Engineer: The target is V-type ATP synthase subunit F from Eubacteriales.

Target sequence: MRIYLISDSHDTFVGMRLSGIKGVLVNSASEAEEEINSILRDKEVGIIVLTERLSSQLKNLVDDIKLNRDLPLIVEIPNRHGSIKDKDYITGYIKESIGIRI

Starting binder: SAVDDLFDGLDEIDDNIDDRDAAIDATLRVGRRADRTYPDDPEVLDTIFAQLRIILSALARPGREPFRDAIRQTVEAIRRFIRIVEAR

Computed backbone of the complex, before any changes:
Amino acid sequence: MRIYLISDSHDTFVGMRLSGIKGVLVNSASEAEEEINSILRDKEVGIIVLTERLSSQLKNLVDDIKLNRDLPLIVEIPNRHGSIKDKDYITGYIKESIGIRI
Amino acid sequence: SAVDDLFDGLDEIDDNIDDRDAAIDATLRVGRRADRTYPDDPEVLDTIFAQLRIILSALARPGREPFRDAIRQTVEAIRRFIRIVEAR
């Protein structure tokens, strides 16, 4: 099972690639949609990681995947680096990933 | 050291991978340790927390057995990233 990142953020793409997580940097929601559809056809990708902006722009496609398929799992990550002045950024980030209130 | 505590936390995720609640708790501990270890490095924290979100999302999924290898891969990705950061 493979993890694949689709990002509209250069910094997100670089950090995840340094970690060894494969992905693509896209310039539009249309490019992201093409990548998702390619994954759905012929790839053994079990987890798609999307930036929140792309997920929002592709809401109908993302909702269709979540509702009608067992795989892939869609994981949404924030587009922007948190401000270090925002004390709740990191806690909120984790809470949103699993829907737990802290 | 704070970095040693961070690696210990990552090992706890691997060690508890068959106990969903324990693995979730270990993953949240890693998040708190990362915040303490890199308090002034938001790009490092964002990269680690994106990967912790992958782990938590997979652990929470009903029928989680297929995601076991993906969780372990993501834990190793965090280890790799920390080694790169510490080698700077």
């Amino acid at each position: 099972m493979r993890i694949y990142l689709i990002s509209d953020s250069h910094d997100t793409f670089v950090g995840m690639r340094l970690s060894g997580i494969k992905g693509v940097l896209v310039n539009s929601a249309s490019e992201a949609e093409e990548e998702i559809n390619s994954i759905l056809r012929d790839k053994e990708v079990g987890i798609i990681v999307l930036t929140e902006r792309l997920s929002s722009q592709l809401k109908n496609l993302v909702d269709d995947i979540k509702l009608n398929r067992d795989l892939p799992l869609i994981v949404e990550i924030p587009n922007r680096h948190g401000s270090i002045k925002d004390k709740d950024y990191i806690t909120g980030y984790i809470k949103e990933s699993i829907g737990i209130r802290i | 050291s704070a970095v040693d505590d961070l690696f210990d936390g990552l090992d706890e995720i691997d060690d508890n991978i068959d106990d969903r609640d324990a693995a979730i708790d270990a993953t949240l501990r890693v998040g708190r340790r990362a915040d303490r270890t890199y308090p002034d490095d938001p790009e490092v924290l964002d990269t680690i927390f994106a990967q912790l979100r992958i782990i938590l999302s997979a652990l929470a999924r009903p029928g989680r057995e297929p995601f076991r290898d993906a969780i372990r891969q993501t834990v190793e990705a965090i280890r790799r990233f920390i080694r790169i950061v510490e080698a700077r």

Analyst: All structures and binding effects here are computed estimates, with no experimental test behind them.

Engineer: What happens with the binder mutations F to E at position 49 and Q to A at position 51?

Analyst: The modelled interaction gets weaker, so the starting design remains our baseline. E49 still meets target I90 and Y93 and adds P78 and I94. A51, however, only grazes target M16, losing glutamine's contact with I21 and its hydrogen bond to S19. That loss is a plausible cause, though the mutations aren't separated.

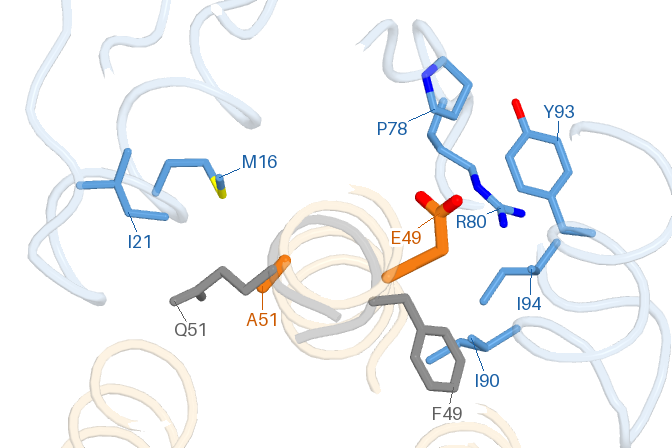
F to E at position 49 and Q to A at position 51, with old side chains gray, new ones orange and target residues, including M16, I21, I90 and Y93, blue. In every panel, a dashed line is a polar contact in that particular model; the text follows the consensus of the predictions, so the two can differ.

Engineer: How about A to F at position 50 with Q to L at position 51?

Analyst: This pair also weakens the predicted interaction. F50 keeps target I77 but trades M16 for T12 and P78. L51 preserves the contacts with target M16 and I21, but its side chain cannot hydrogen-bond to S19, which may matter.

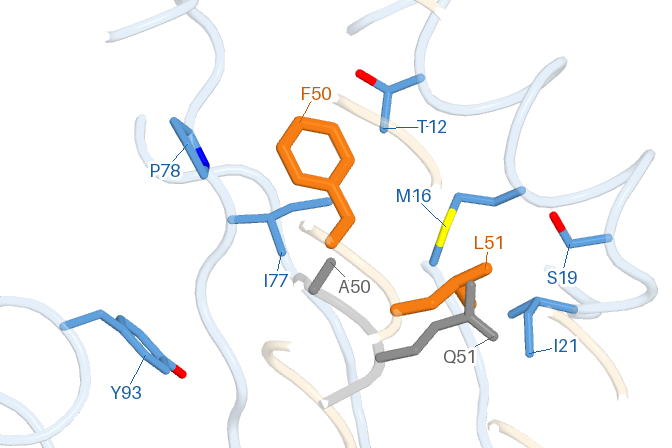
A to F at position 50 and Q to L at position 51, with target T12, M16, S19 and I77.

Engineer: And T to F at position 47?

Analyst: The modelled interaction gets much weaker, and the binder can't be placed reliably. T47 lies against target G15. Glycine lets a helix approach closely, so there may be no room for a ring.

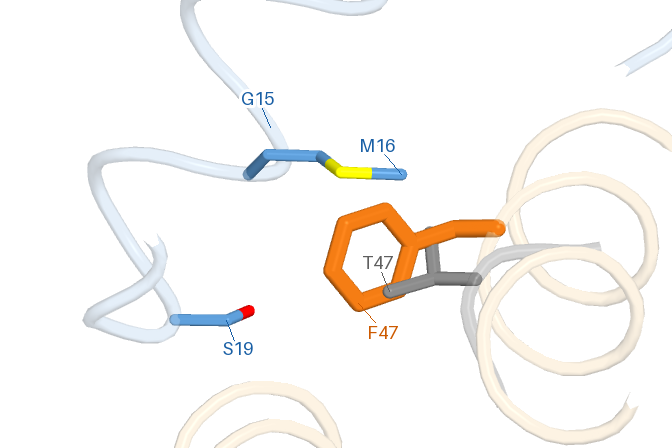
T to F at position 47, with target G15, M16 and S19.

Engineer: What about T to S at position 47 plus I to Y at position 54?

Analyst: Predicted binding is far weaker, again without a trustworthy pose. In the baseline, T47 touches target G15, and I54 sits against target I3 and V49. Tyrosine may overfill that hydrophobic patch, but losing threonine's methyl group could also contribute.

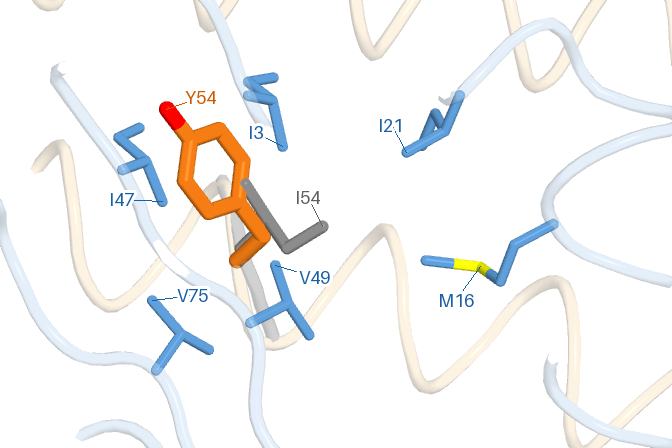
I to Y at position 54, overlaid on the baseline pose, with target I3, I47 and V49.

Engineer: What do F to W at position 49 and F to M at position 81 do?

Analyst: They leave the modelled interaction about the same and aren't kept. W49 exchanges target I90 and Y93 for K87, while M81 retains target S19 and adds G15. Both may be tolerated, or their effects may cancel.

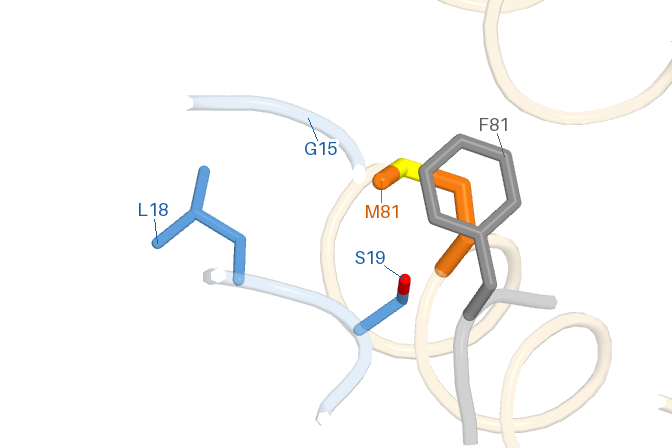
F to M at position 81, with target G15, L18 and S19.

Engineer: And R to L at position 33 with P to Q at position 66?

Analyst: The modelled interaction gets stronger, making this variant the baseline. Q66 rests against target M1, which proline only brushed, and removing proline may also steady the binder's fourth helix. Position 33 has no lasting target contact before or after, though an indirect contribution remains possible.

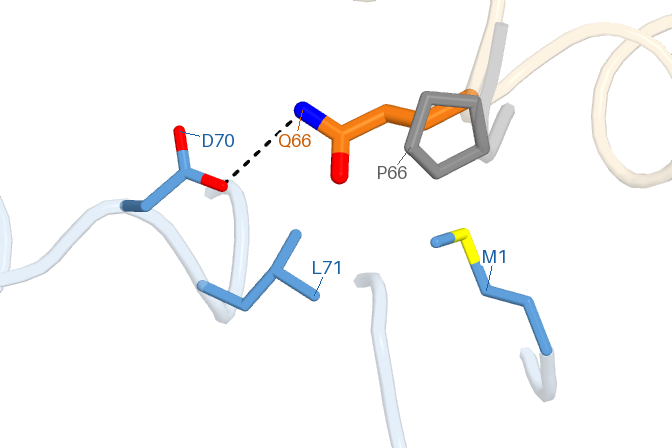
P to Q at position 66, with target M1, D70 and L71.

Engineer: What about Q to Y at position 66 and A to Y at position 70?

Analyst: The predicted interaction becomes much weaker. Y66 shifts from target M1 to L71, and binder F67 loses M1 too. Where alanine touched target I3, Y70 also reaches M1, R2, G46 and I47 and hydrogen-bonds to the G46 backbone. Despite these additions, the rings may displace a better fit.

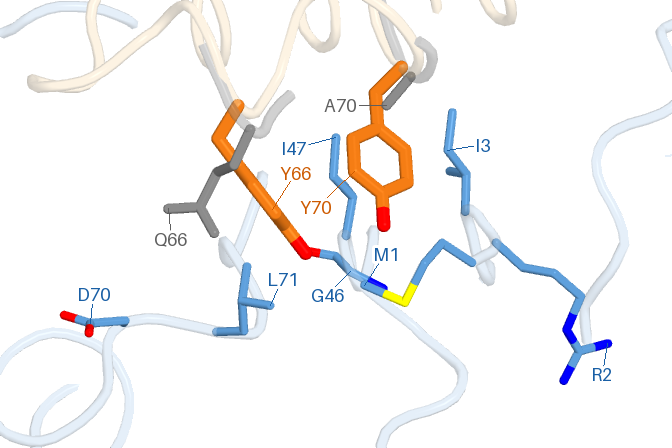
Q to Y at position 66 and A to Y at position 70, with target M1, I3, G46 and L71.

Engineer: How does R to Y at position 32 fare with A to V at position 70?

Analyst: Modelled binding gets weaker. Position 32 loses a glancing contact with target T91, while V70 keeps target I3 and adds M1 and I47. Position 70 may need to stay small, although neither larger residue appears without a second mutation.

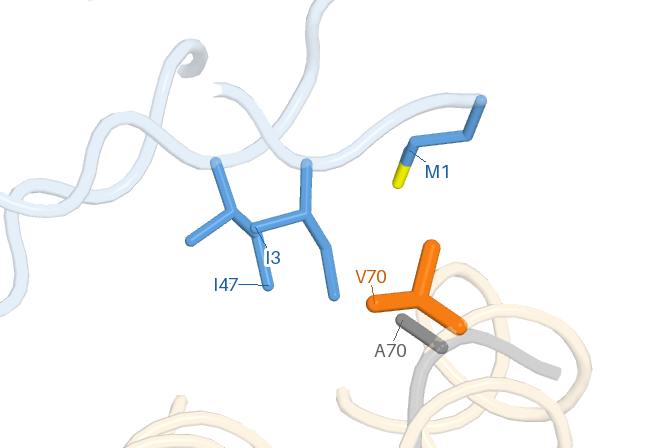
A to V at position 70, with target M1, I3 and I47.

Engineer: And S to N at position 57?

Analyst: It weakens the computed interaction. N57 still touches target V75, but binder R53 loses target S97, and binder L56 loses target I94 and I98. The larger side chain may nudge its helix away from those partners.

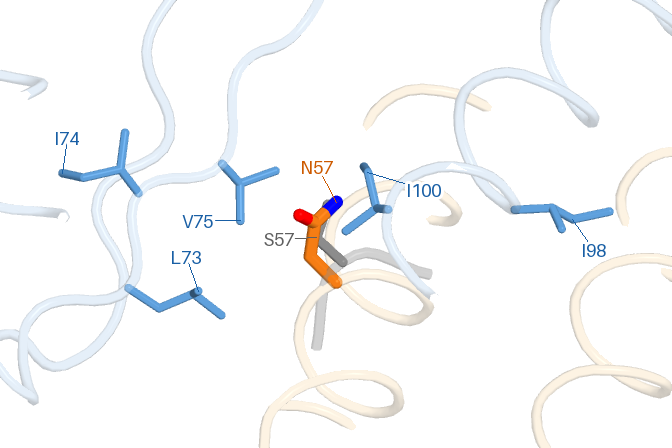
S to N at position 57, with target L73, V75 and I98.

Engineer: What about D to F at position 35 plus I to W at position 54?

Analyst: The modelled interaction gets far weaker, with no dependable pose to inspect. Beforehand, D35 meets target I90 and I54 meets target V49. Crowding at 54 would fit the earlier tyrosine variant too, but F35 could share the blame.

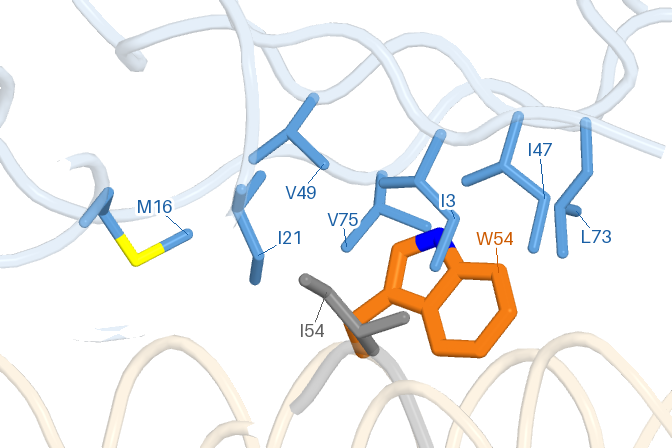
I to W at position 54, overlaid on the baseline pose, with target I3, V49 and V75.

Engineer: And Q to L at position 66 with A to L at position 77?

Analyst: Predicted binding weakens sharply. L66 keeps target M1, while L77 keeps target I21 but swaps S19 for G20. Binder A70 also loses target I3, and binder R80 loses target S19. Leucine at 77 may wedge the fourth helix away.

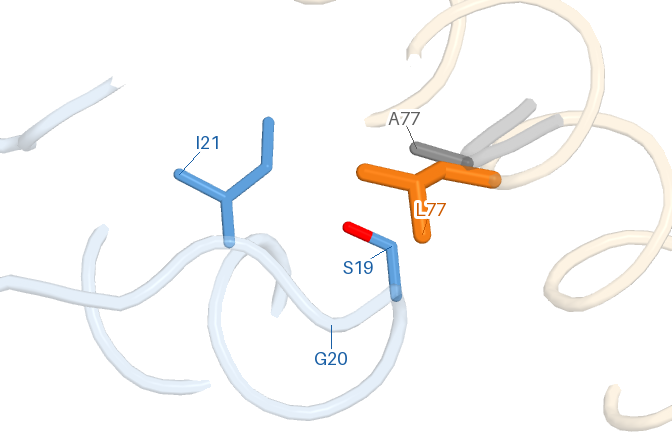
A to L at position 77, with target S19, G20 and I21.

Engineer: What does A to R at position 50 do?

Analyst: It makes the modelled interaction much weaker. R50 keeps target I77, trades M16 for T12 and hydrogen-bonds to the P78 backbone, while binder R53 gains a salt bridge to target E96. Bulk, or positive charge near target R80, may outweigh those gains.

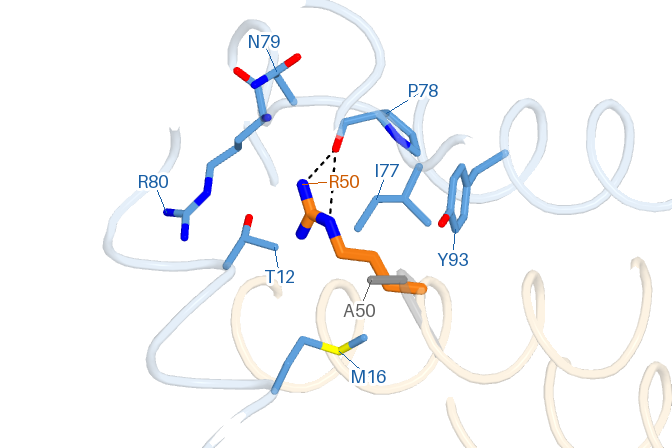
A to R at position 50, with target T12, M16, P78 and R80.

Engineer: How about A to R at position 58 and F to L at position 81?

Analyst: The predicted interaction is far weaker, and the binder's placement becomes uncertain. In the baseline, A58 skims target L73, and F81 lies against target L18 and S19. A long, charged residue may suit that leucine poorly, but the lost ring could matter too.

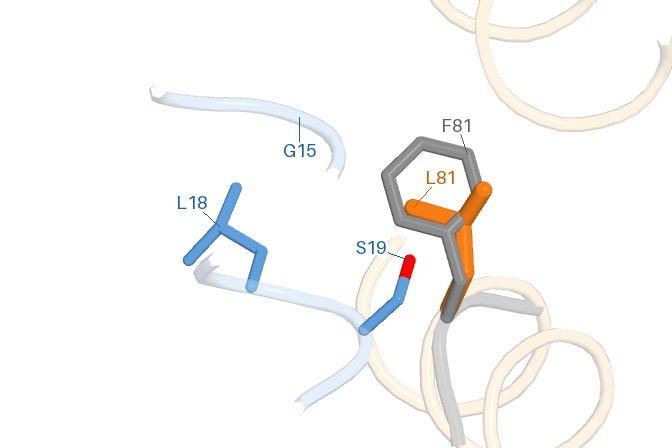
F to L at position 81, overlaid on the baseline pose, with target G15, L18 and S19.

Engineer: And F to Y at position 81?

Analyst: The modelled interaction gets stronger, and Y81 joins the baseline. Tyrosine adds a hydroxyl, but both rings touch target L18 and S19, so the contacts don't explain the gain.

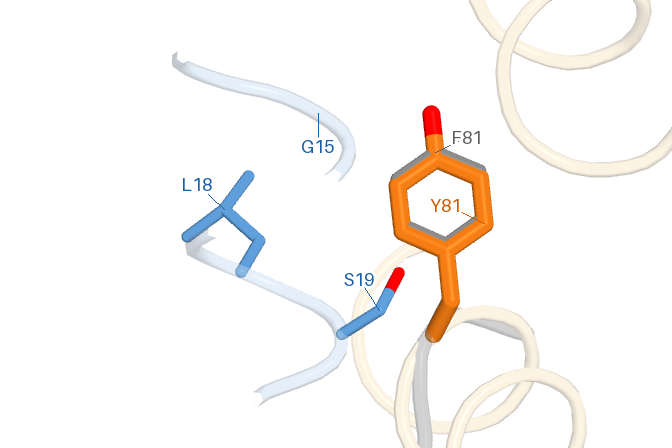
F to Y at position 81, with target G15, L18 and S19.

Engineer: What about F to D at position 49?

Analyst: Predicted binding is essentially unchanged, so F49 stays. D49 keeps target I90 but loses Y93. Binder D46 gains a hydrogen bond to target Y89, while binder R53 loses one to the target Y93 backbone. The ring seems dispensable, which points toward position 51 as the problem in the first variant.

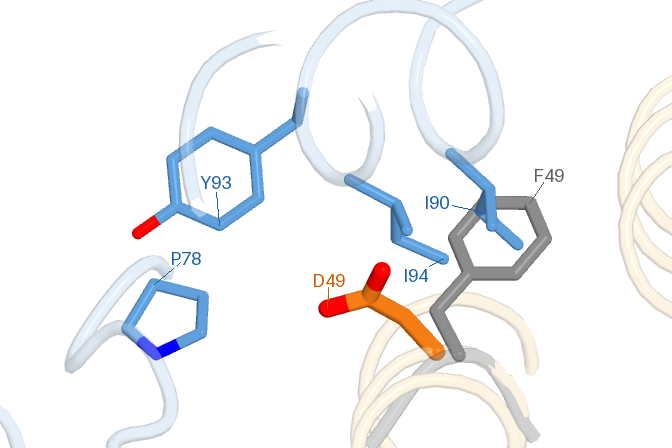
F to D at position 49, with target I90, Y93 and I94.

Engineer: And R to Q at position 61 with R to Y at position 64?

Analyst: The modelled interaction gets weaker. Q61, in a binder loop, still touches target L73 but loses arginine's salt bridge and backbone hydrogen bond to target D70. That is the likelier cause, since neither residue at 64 engages the target consistently.

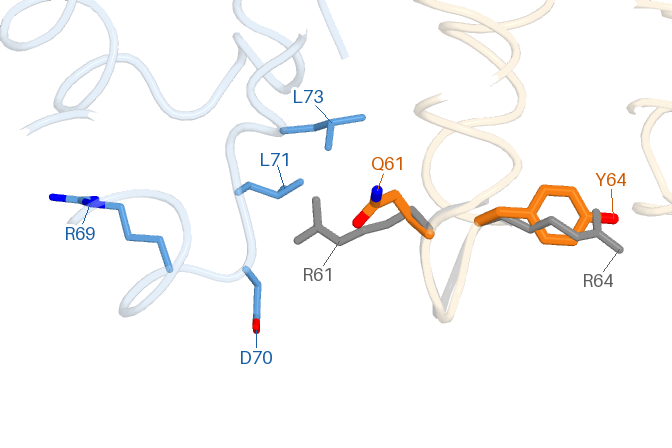
R to Q at position 61 and R to Y at position 64, with target D70 and L73.

Engineer: What about A to D at position 50 plus A to S at position 77?

Analyst: Together they strengthen the predicted interaction, and both are kept. D50 retains target M16 and I77. S77 retains target S19 and I21 and adds a hydrogen bond to the S19 backbone, while binder R80 gains target G20. Serine may help by bonding with little added bulk, but neither mutation is isolated.

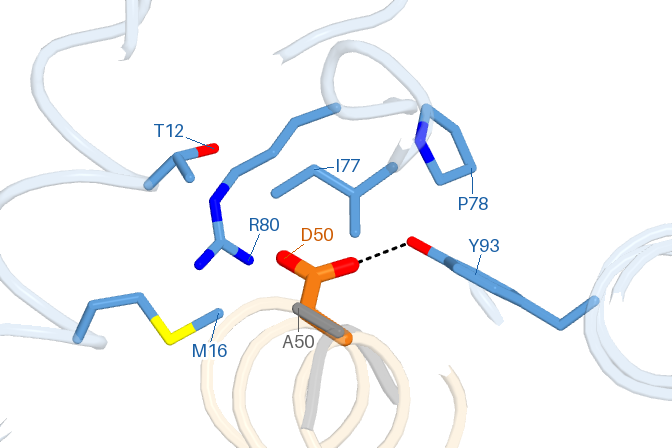
A to D at position 50, with target M16, I77 and R80.

Engineer: Which design comes out best overall?

Analyst: That variant, whose modelled interaction is far stronger than the starting design's, with a confidently predicted interface. It carries R to L at position 33, A to D at position 50, P to Q at position 66, A to S at position 77 and F to Y at position 81.

Final binder: SAVDDLFDGLDEIDDNIDDRDAAIDATLRVGRLADRTYPDDPEVLDTIFDQLRIILSALARPGREQFRDAIRQTVESIRRYIRIVEAR

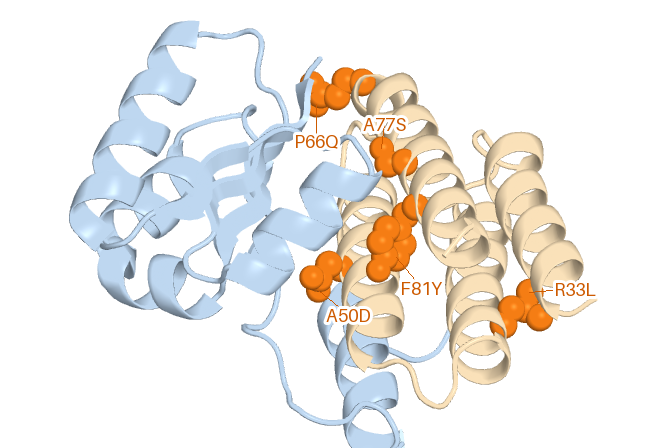
The final complex, with the target pale blue, the binder pale orange and mutated side chains as orange spheres.

Engineer: So what does this target want from a binder?

Analyst: The predictions favor a close fit along the binder's third and fourth helices. Hydrophobic I54 and F67 cover the target patch around I3, I47, V49 and L73, and tyrosine at 81 suits target L18 and S19. Polar side chains surround them: binder Q51 and S77 hydrogen-bond to target S19, binder R53 to target E76 and S97, and binder Q66 to target D70, which also forms a salt bridge with binder R61.

They also favor compact residues at binder positions 47, 50, 57, 70 and 77, while position 49 is forgiving. Avoid bulk at those compact sites, large rings at 54, and losing the polar bonds at 51 and 61. The warnings for 47, 50 and 57 rest on single mutations, while the others are inferred from pairs.